The target was a histidine phosphatase family protein from Actinomycetes.

Target sequence: MPDVIRLVTHAELEEATTNDRQLSVSARLEAVLADGRSVVLLDDRGWSQSGPPGIRRYVTAEQIEATARTVVGPDEPFGGRTWEQMEDDHWGHLAGLLRHRGVDVTGGQLARLPHDVVLGERLRAWLA

Starting binder sequence: RVPKSASYMSPNGGGSPPIIALVEDEDGEEHPITFKAWRKVINEDGEEEKVNIPISEKQAREILAAEAGVDPEDVDLEYLPQ

Structure prediction before any mutation:
Amino acid sequence: MPDVIRLVTHAELEEATTNDRQLSVSARLEAVLADGRSVVLLDDRGWSQSGPPGIRRYVTAEQIEATARTVVGPDEPFGGRTWEQMEDDHWGHLAGLLRHRGVDVTGGQLARLPHDVVLGERLRAWLA
Amino acid sequence: RVPKSASYMSPNGGGSPPIIALVEDEDGEEHPITFKAWRKVINEDGEEEKVNIPISEKQAREILAAEAGVDPEDVDLEYLPQ
Repeated sequence: MPDVIRLVTHAELEEATTNDRQLSVSARLEAVLADGRSVVLLDDRGWSQSGPPGIRRYVTAEQIEATARTVVGPDEPFGGRTWEQMEDDHWGHLAGLLRHRGVDVTGGQLARLPHDVVLGERLRAWLA
Repeated sequence: RVPKSASYMSPNGGGSPPIIALVEDEDGEEHPITFKAWRKVINEDGEEEKVNIPISEKQAREILAAEAGVDPEDVDLEYLPQ
């Protein structure tokens, strides 16, 4: 199996829950392999931002990119755990999904890969 | 340009969403932009349902830093009155 060379998070507008006062975005995290194939790691993540009418005025692509990286990342520490332990668990679990598919990678290796965010067509149009 | 803010309210998985920015409208009035992270789950009826996930202070710093164009370590957190 080819190696993983980068991570990509696809951020896309959720039309049903986006309106003049609220932006809703889904986030899908994928691992990109050296041969160009992609493996979905997470597709259950997302967020909503709410505010005054015309909320688009207060949202930038840069903010969306930062938020997308955050919401596909580890959860807040609990029960005396450190951020390092939460990161290790998160990336270790995702690495396990890849190893199950025959892709040889550790959680540490995943966490250190370049991580790009791609804005979907609906989200780009909404920002325009 | 969207006005930037370093304001932050504590995350709460069972309460109000954290406020990630204060913005000014055309009349100079401030409004919060609230943020709610979620995860999709499949409920007992087999339908997709969103459940709110609290964000941490670390996550809030990362979001606010991107809006302000600074490093997360340089974000001054402020807590709004509840």

All structures and binding outcomes described here were predicted by computation, and none was measured in an assay.

## Candidate 1

When A37L was made, the binder was predicted to bind better than the starting design. Ala37, in the binder's third strand, had only grazed target Gly46, Trp47 and Val71, whereas leucine rested against Val71. The longer nonpolar side chain probably filled space that a methyl group left open. This candidate became the baseline.

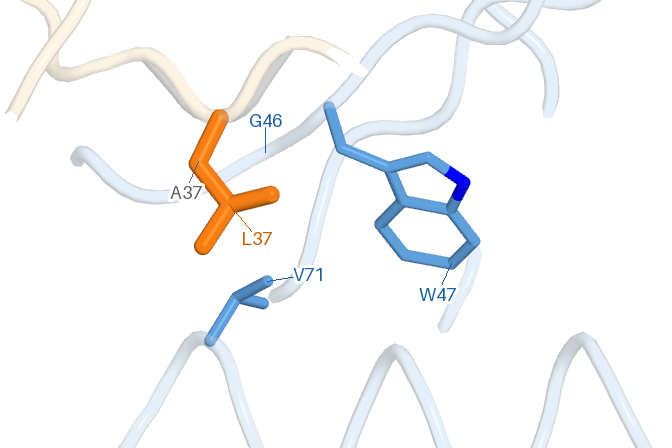
A37L near target Gly46, Trp47 and Val71, with the old side chain gray, the new one orange and target residues blue. These views use one predicted model apiece and draw its polar contacts as dashes; the text counts only contacts that most of the models share.

## Candidate 2

The E24F/E26D/K40R variant's predicted affinity stayed about level with the baseline. Binder Asp26 kept the salt bridge to target Arg57, and binder Arg40 kept that to target Glu14, consistent with both charges being conserved. Binder Phe24, like the glutamate before it, only brushed target Tyr58. The substitutions were not kept.

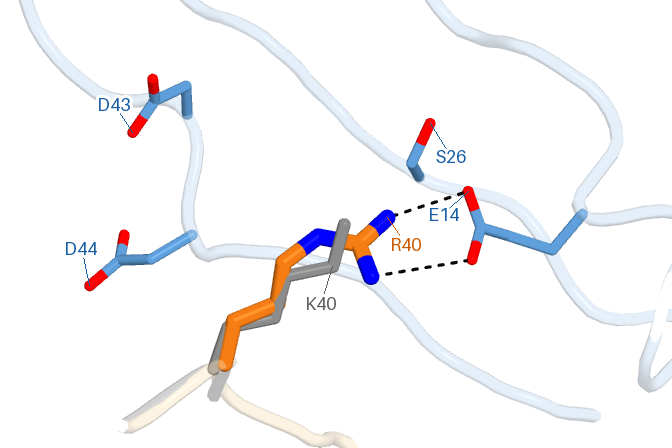
K40R with target Glu14, Ser26, Asp43 and Asp44.

## Candidate 3

Where V23I/R39H/P54A/A66V was made, modelled affinity was roughly preserved. Binder Arg39 had formed a salt bridge with target Asp75 but lay near the like-charged target Arg45. Histidine hydrogen-bonded to both, perhaps giving up attraction and repulsion together. Binder positions 23 and 54 kept their partners, and Val66 additionally reached target Glu62. The baseline stood.

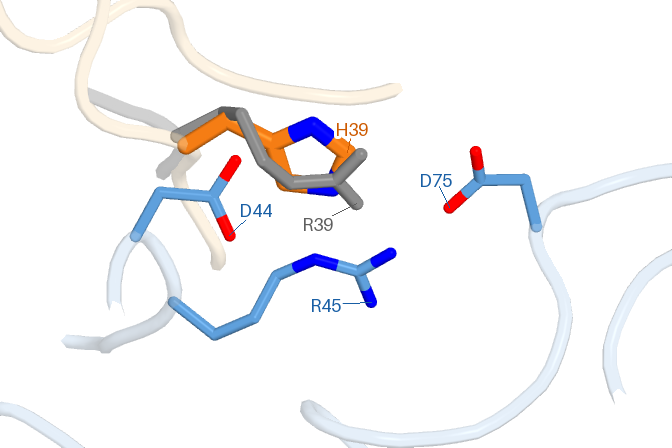
R39H with target Asp44, Arg45 and Asp75.

## Candidate 4

The computed affinity of T34I/E67K, set against the baseline, came out ahead. Glu67, in the binder's helix, had made little contact, whereas lysine hydrogen-bonded to target Gln63 and the backbone of target Tyr58. Binder Ile34 kept the main-chain bond to target Ser50. Lysine's reach and hydrogen-bond donors may have helped, as may isoleucine's preference for strands, but neither was tested alone. Both were carried forward.

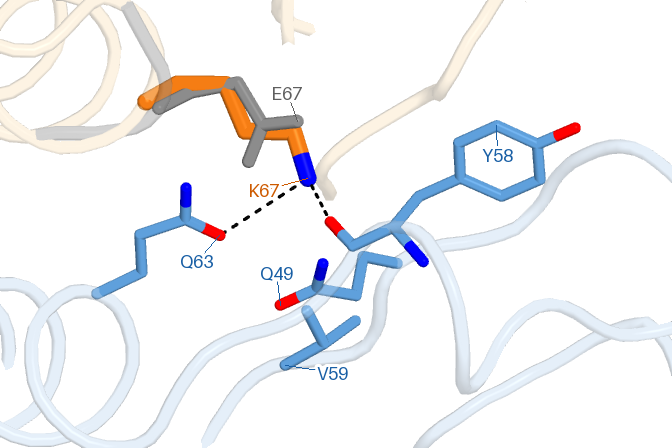
E67K with target Gln49, Tyr58, Val59 and Gln63.

## Candidate 5

Incorporating K36P reduced predicted affinity. Binder position 36 retained a backbone hydrogen bond with target Ser48, but binder Lys67 lost its bonds to target Gln63. Proline lacks an amide hydrogen and restricts the backbone, so it probably suited this paired strand poorly. It was discarded.

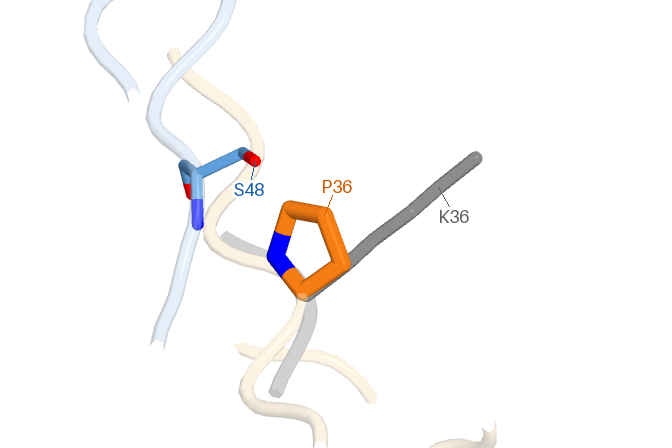
K36P beside target Ser48.

## Candidate 6

With E26Y/I34S/F35L/P54H, predicted binding went down sharply. Binder Tyr26 could not replace glutamate's salt bridge to target Arg57, and Ser34, though still bonded to target Ser50, favors strands less than isoleucine. Binder Leu35 added contact with target Trp47, and binder His54 a hydrogen bond to target Glu76. The lost charge pair and a less stable strand were plausible causes, and the set was dropped.

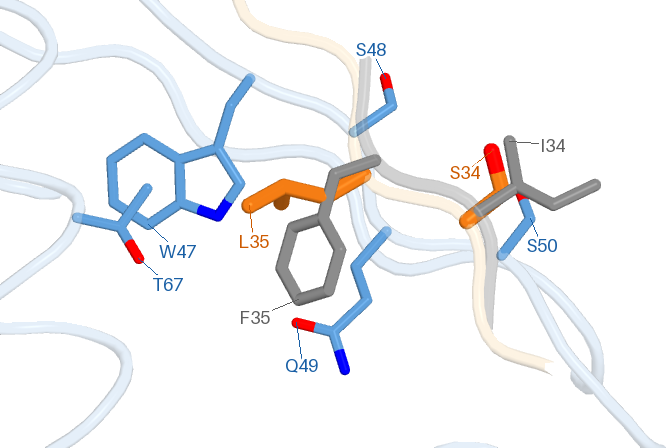
F35L/I34S with target Trp47, Ser48, Gln49, Ser50 and Thr67.

## Candidate 7

When N12D/K36R/I42E was made, the binder was predicted to bind about equally well. Binder positions 12 and 42 had no lasting target contact before or after. Binder Arg36 held target Ser48 through the main chain, as lysine had, which probably explained the tolerance. Nothing was carried forward.

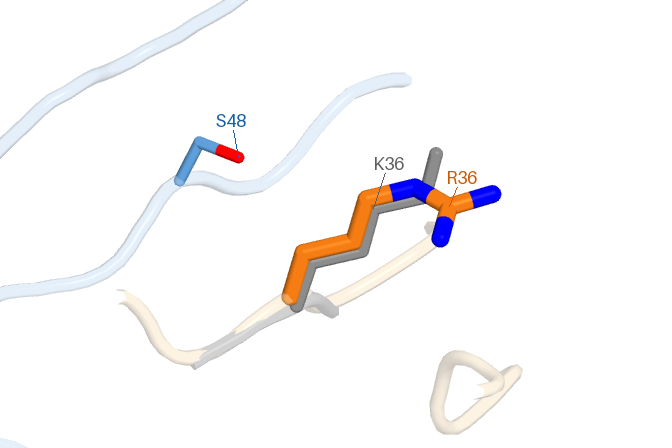
K36R beside target Ser48.

## Candidate 8

The F35Q/K36R/D76E variant's computed affinity sank far below the baseline. Binder Gln35 kept phenylalanine's contact with target Gln49 and added Trp47, while binder Arg36 remained paired with target Ser48. Binder position 76 stayed off the interface. Binder Lys67 lost its bond to the target Tyr58 backbone, but the contacts did not account for so large a fall. The baseline was retained.

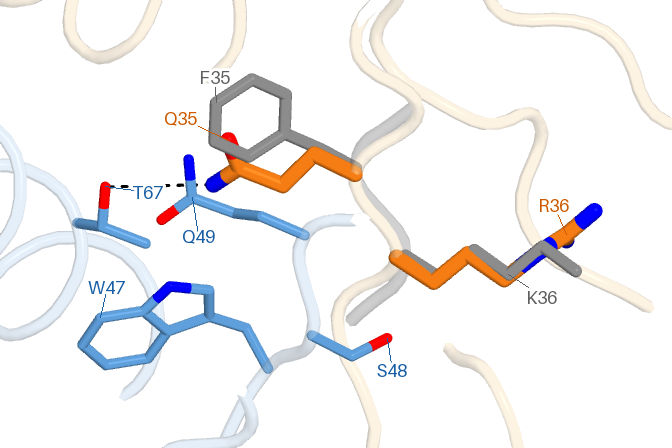
F35Q/K36R with target Trp47, Ser48, Gln49 and Thr67.

## Candidate 9

Where P3V/P18A/F35Q/K36R was made, predicted affinity climbed. Binder Gln35 and Arg36 made the same contacts as in candidate 8, so that pair alone could not explain both outcomes. Binder positions 3 and 18 lay in strands away from the target, and removing their prolines may have regularized the sheet. Binder Arg1 gained a bond to the target Arg57 backbone and binder Ile33 met target Ile55 and Tyr58, although binder Lys67 lost its hydrogen bonds. This became the baseline.

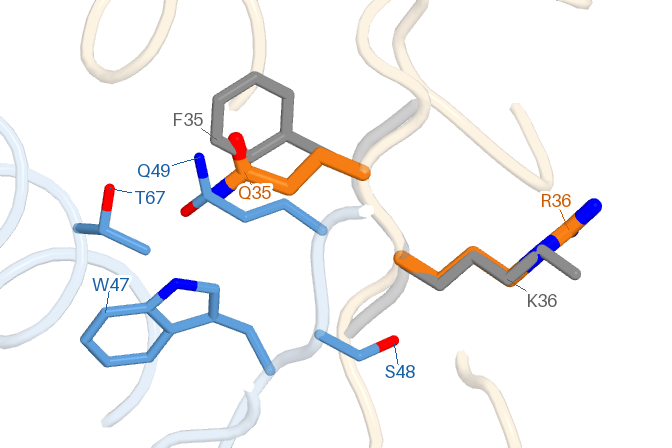
F35Q/K36R near target Trp47, Ser48, Gln49 and Thr67.

## Candidate 10

The modelled affinity of L37E/W38L/I63H/K67Y came out far behind the baseline. Binder Trp38 had spread across target Glu14, Ser26, Arg45, Gly46 and Trp47, whereas leucine's side chain met only Trp47. Binder Glu37 put a charge against nonpolar target Val71 and near acidic Asp75. Binder His63 largely gave up isoleucine's contacts with target Thr67 and Thr70. These changes probably outweighed a new hydrogen bond from binder Tyr67 to target Gln49, and the set was rejected.

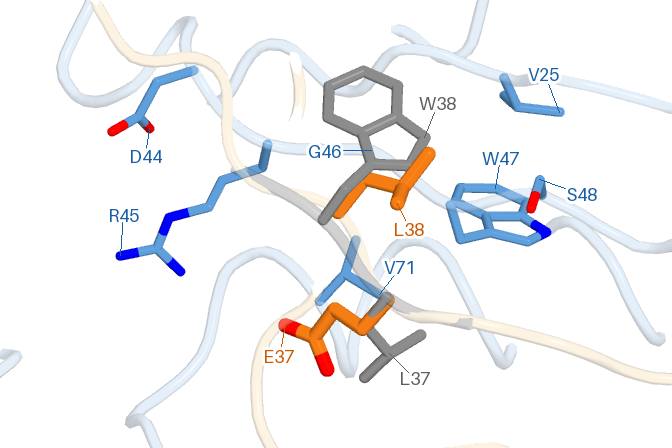
W38L/L37E with target Val25, Asp44, Arg45, Gly46, Trp47, Ser48 and Val71.

## Candidate 11

Incorporating I34T/Q35F/K58R did not appreciably alter predicted affinity. Restored binder Thr34 kept the backbone bond to target Ser50, and Phe35 touched target Gln49 but not Trp47. Binder Arg58 lay against target Trp83, as lysine had, and added a salt bridge to Glu87 without evident net benefit. The baseline was unchanged.

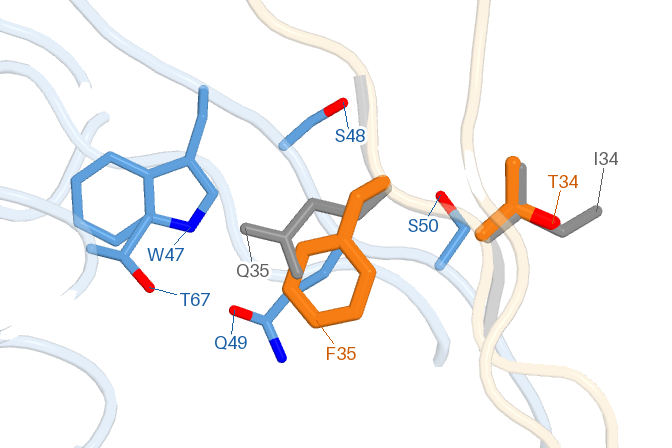
Q35F/I34T with target Trp47, Ser48, Gln49, Ser50 and Thr67.

## Candidate 12

With R1K/D25Y/E62F/A66Y, computed binding went down. Binder Lys1 lost arginine's hydrogen bond to the target Arg57 backbone, and binder Phe62 lost glutamate's to target Thr70. The new rings found partners, binder Tyr25 at target Tyr58 and binder Phe62 and Tyr66 at target Ala66, but apparently did not compensate. None was kept.

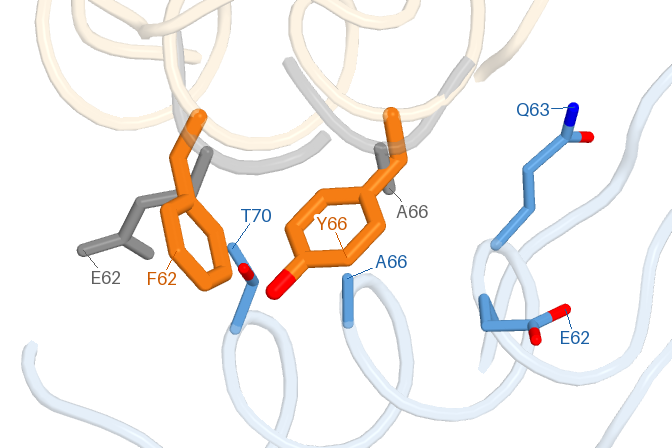
Binder A66Y/E62F with target Glu62, Gln63, Ala66 and Thr70.

## Candidate 13

When S7A/M9L/Q35P/K67R was made, the binder was predicted to bind worse. Binder Pro35 lost glutamine's close contact with target Trp47 and Gln49, and probably disturbed the strand, as proline seemed to at position 36. Binder Arg67 gained hydrogen bonds to target Gln49 and Gln63, while positions 7 and 9 stayed clear of the target. The set was discarded.

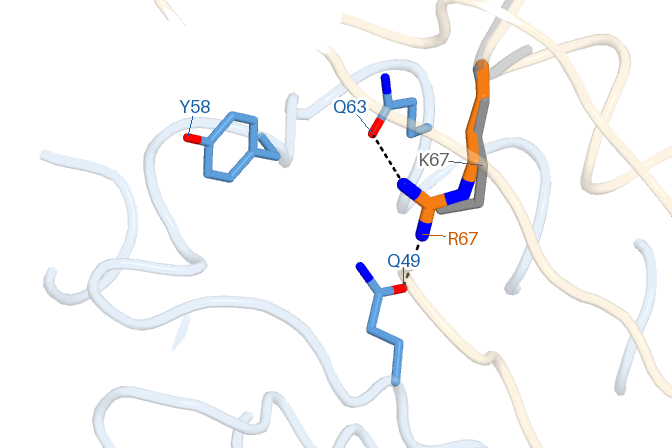
K67R with target Gln49, Tyr58 and Gln63.

## Candidate 14

The S16A/I42E variant's predicted affinity remained about level with the baseline. Neither binder position engaged the target persistently, before or after, and no other contacts changed. The substitutions were not adopted.

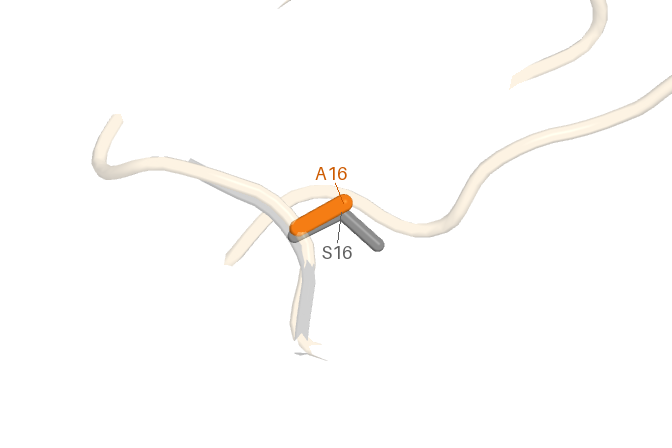
S16A, with no target residue close enough to be drawn.

## Candidate 15

Where E26K/K58A/A66R was made, modelled affinity slipped. Charge reversal at binder position 26 removed the salt bridge to target Arg57, and binder Ala58 was too short to reach target Trp83. Binder Arg66 formed a salt bridge with target Glu62, but binder Glu62 lost its bond to target Thr70. The losses presumably dominated, and the baseline stood.

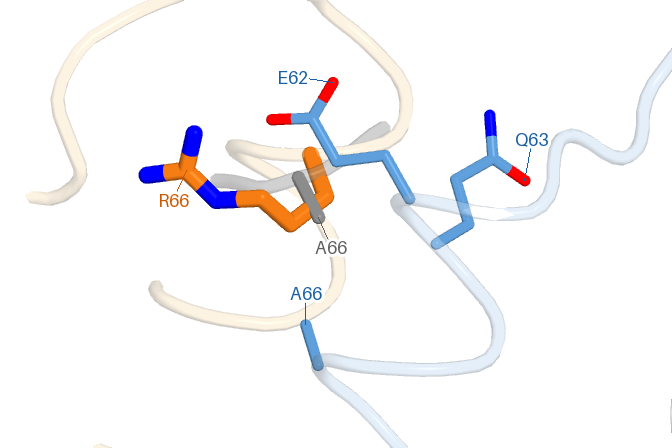
Binder A66R with target Glu62, Gln63 and Ala66.

## Candidate 16

The predicted affinity of I34T/Q35F, set against the baseline, came out about even. Binder Thr34 again bonded to target Ser50, and Phe35 met target Gln49 without reaching Trp47. The matching outcome of candidate 11 suggested that K58R had contributed little there. The baseline kept Ile34 and Gln35.

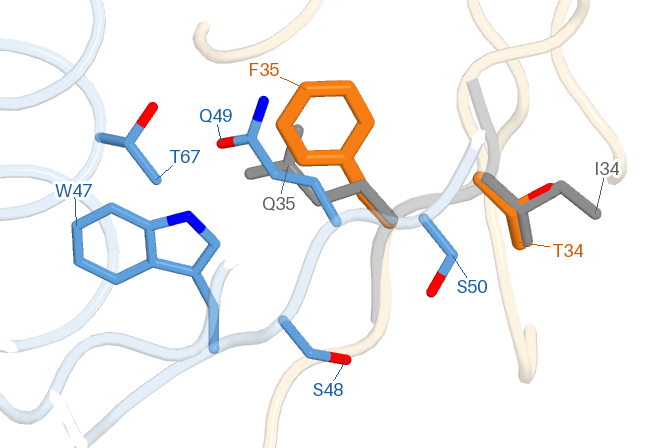
Q35F/I34T near target Trp47, Ser48, Gln49, Ser50 and Thr67.

## Candidate 17

Incorporating G14R left computed affinity essentially unaltered. In this binder loop, arginine only skimmed target Glu76, as glycine had, and formed no salt bridge despite the opposite charges. It was not kept.

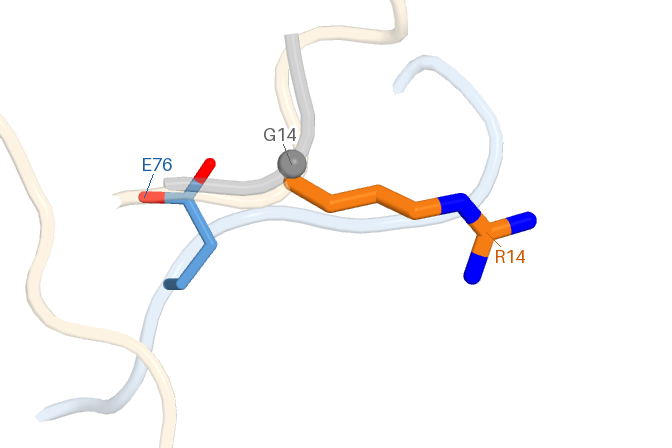
G14R near target Glu76.

## Candidate 18

With S7A/K50E/D71E, predicted binding went up. Binder Glu50 lost lysine's salt bridge to target Glu14 and hydrogen bond to Thr17, leaving like charges close together. Binder Trp38 gained a hydrogen bond to target Ser24 while losing contact with Glu14, and binder positions 7 and 71 remained off the interface. The contacts offered no clear explanation for the gain. All three substitutions were kept.

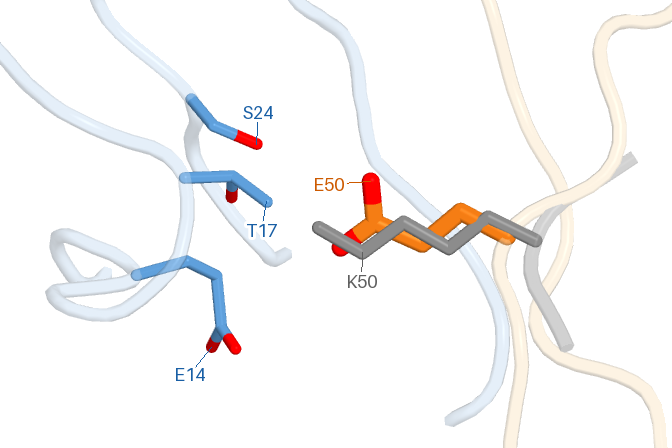
K50E with target Glu14, Thr17 and Ser24.

## Final design and target preferences

Candidate 18 was the best design overall, with a confidently modelled interface and predicted binding far better than that of the starting design. It carried P3V/S7A/P18A/T34I/F35Q/K36R/A37L/K50E/E67K/D71E.

Final sequence: RVVKSAAYMSPNGGGSPAIIALVEDEDGEEHPIIQRLWRKVINEDGEEEEVNIPISEKQAREILAAKAGVEPEDVDLEYLPQ

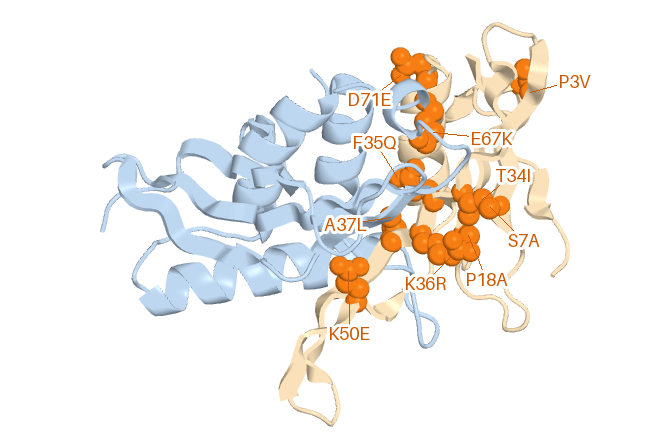
The final complex, with the target pale blue, the binder pale orange and side chains that differ from the start as orange spheres.

The predictions favored a binder strand paired with the target's, with binder positions 34, 36, 38 and 40 bonded through the backbone to target Ser50, Ser48, Gly46 and Asp44. They accepted isoleucine or threonine at 34, lysine or arginine at 36 and 40, and, depending on background, glutamine or phenylalanine at 35. Leucine at 37, against target Val71, was the only gain traced to a single substitution. A large aromatic ring at 38 appeared valuable, although Trp38 was replaced only alongside other residues.

Around this strand, the better-ranked binders had an acid at 26 for target Arg57 and nonpolar residues at 23 and 33 for target Tyr58 and Ile55. Their helix offered a long basic side chain at 58 for target Trp83, glutamate at 62 for target Thr70, isoleucine at 63 for target Thr67 and Thr70, and lysine at 67 near target Gln63.

The predictions argued against proline in the pairing strand and, less directly, against a charge at binder position 37, a smaller residue at 38 or loss of the acid at 26. Added salt bridges and bulkier helix residues did not reliably improve predicted binding.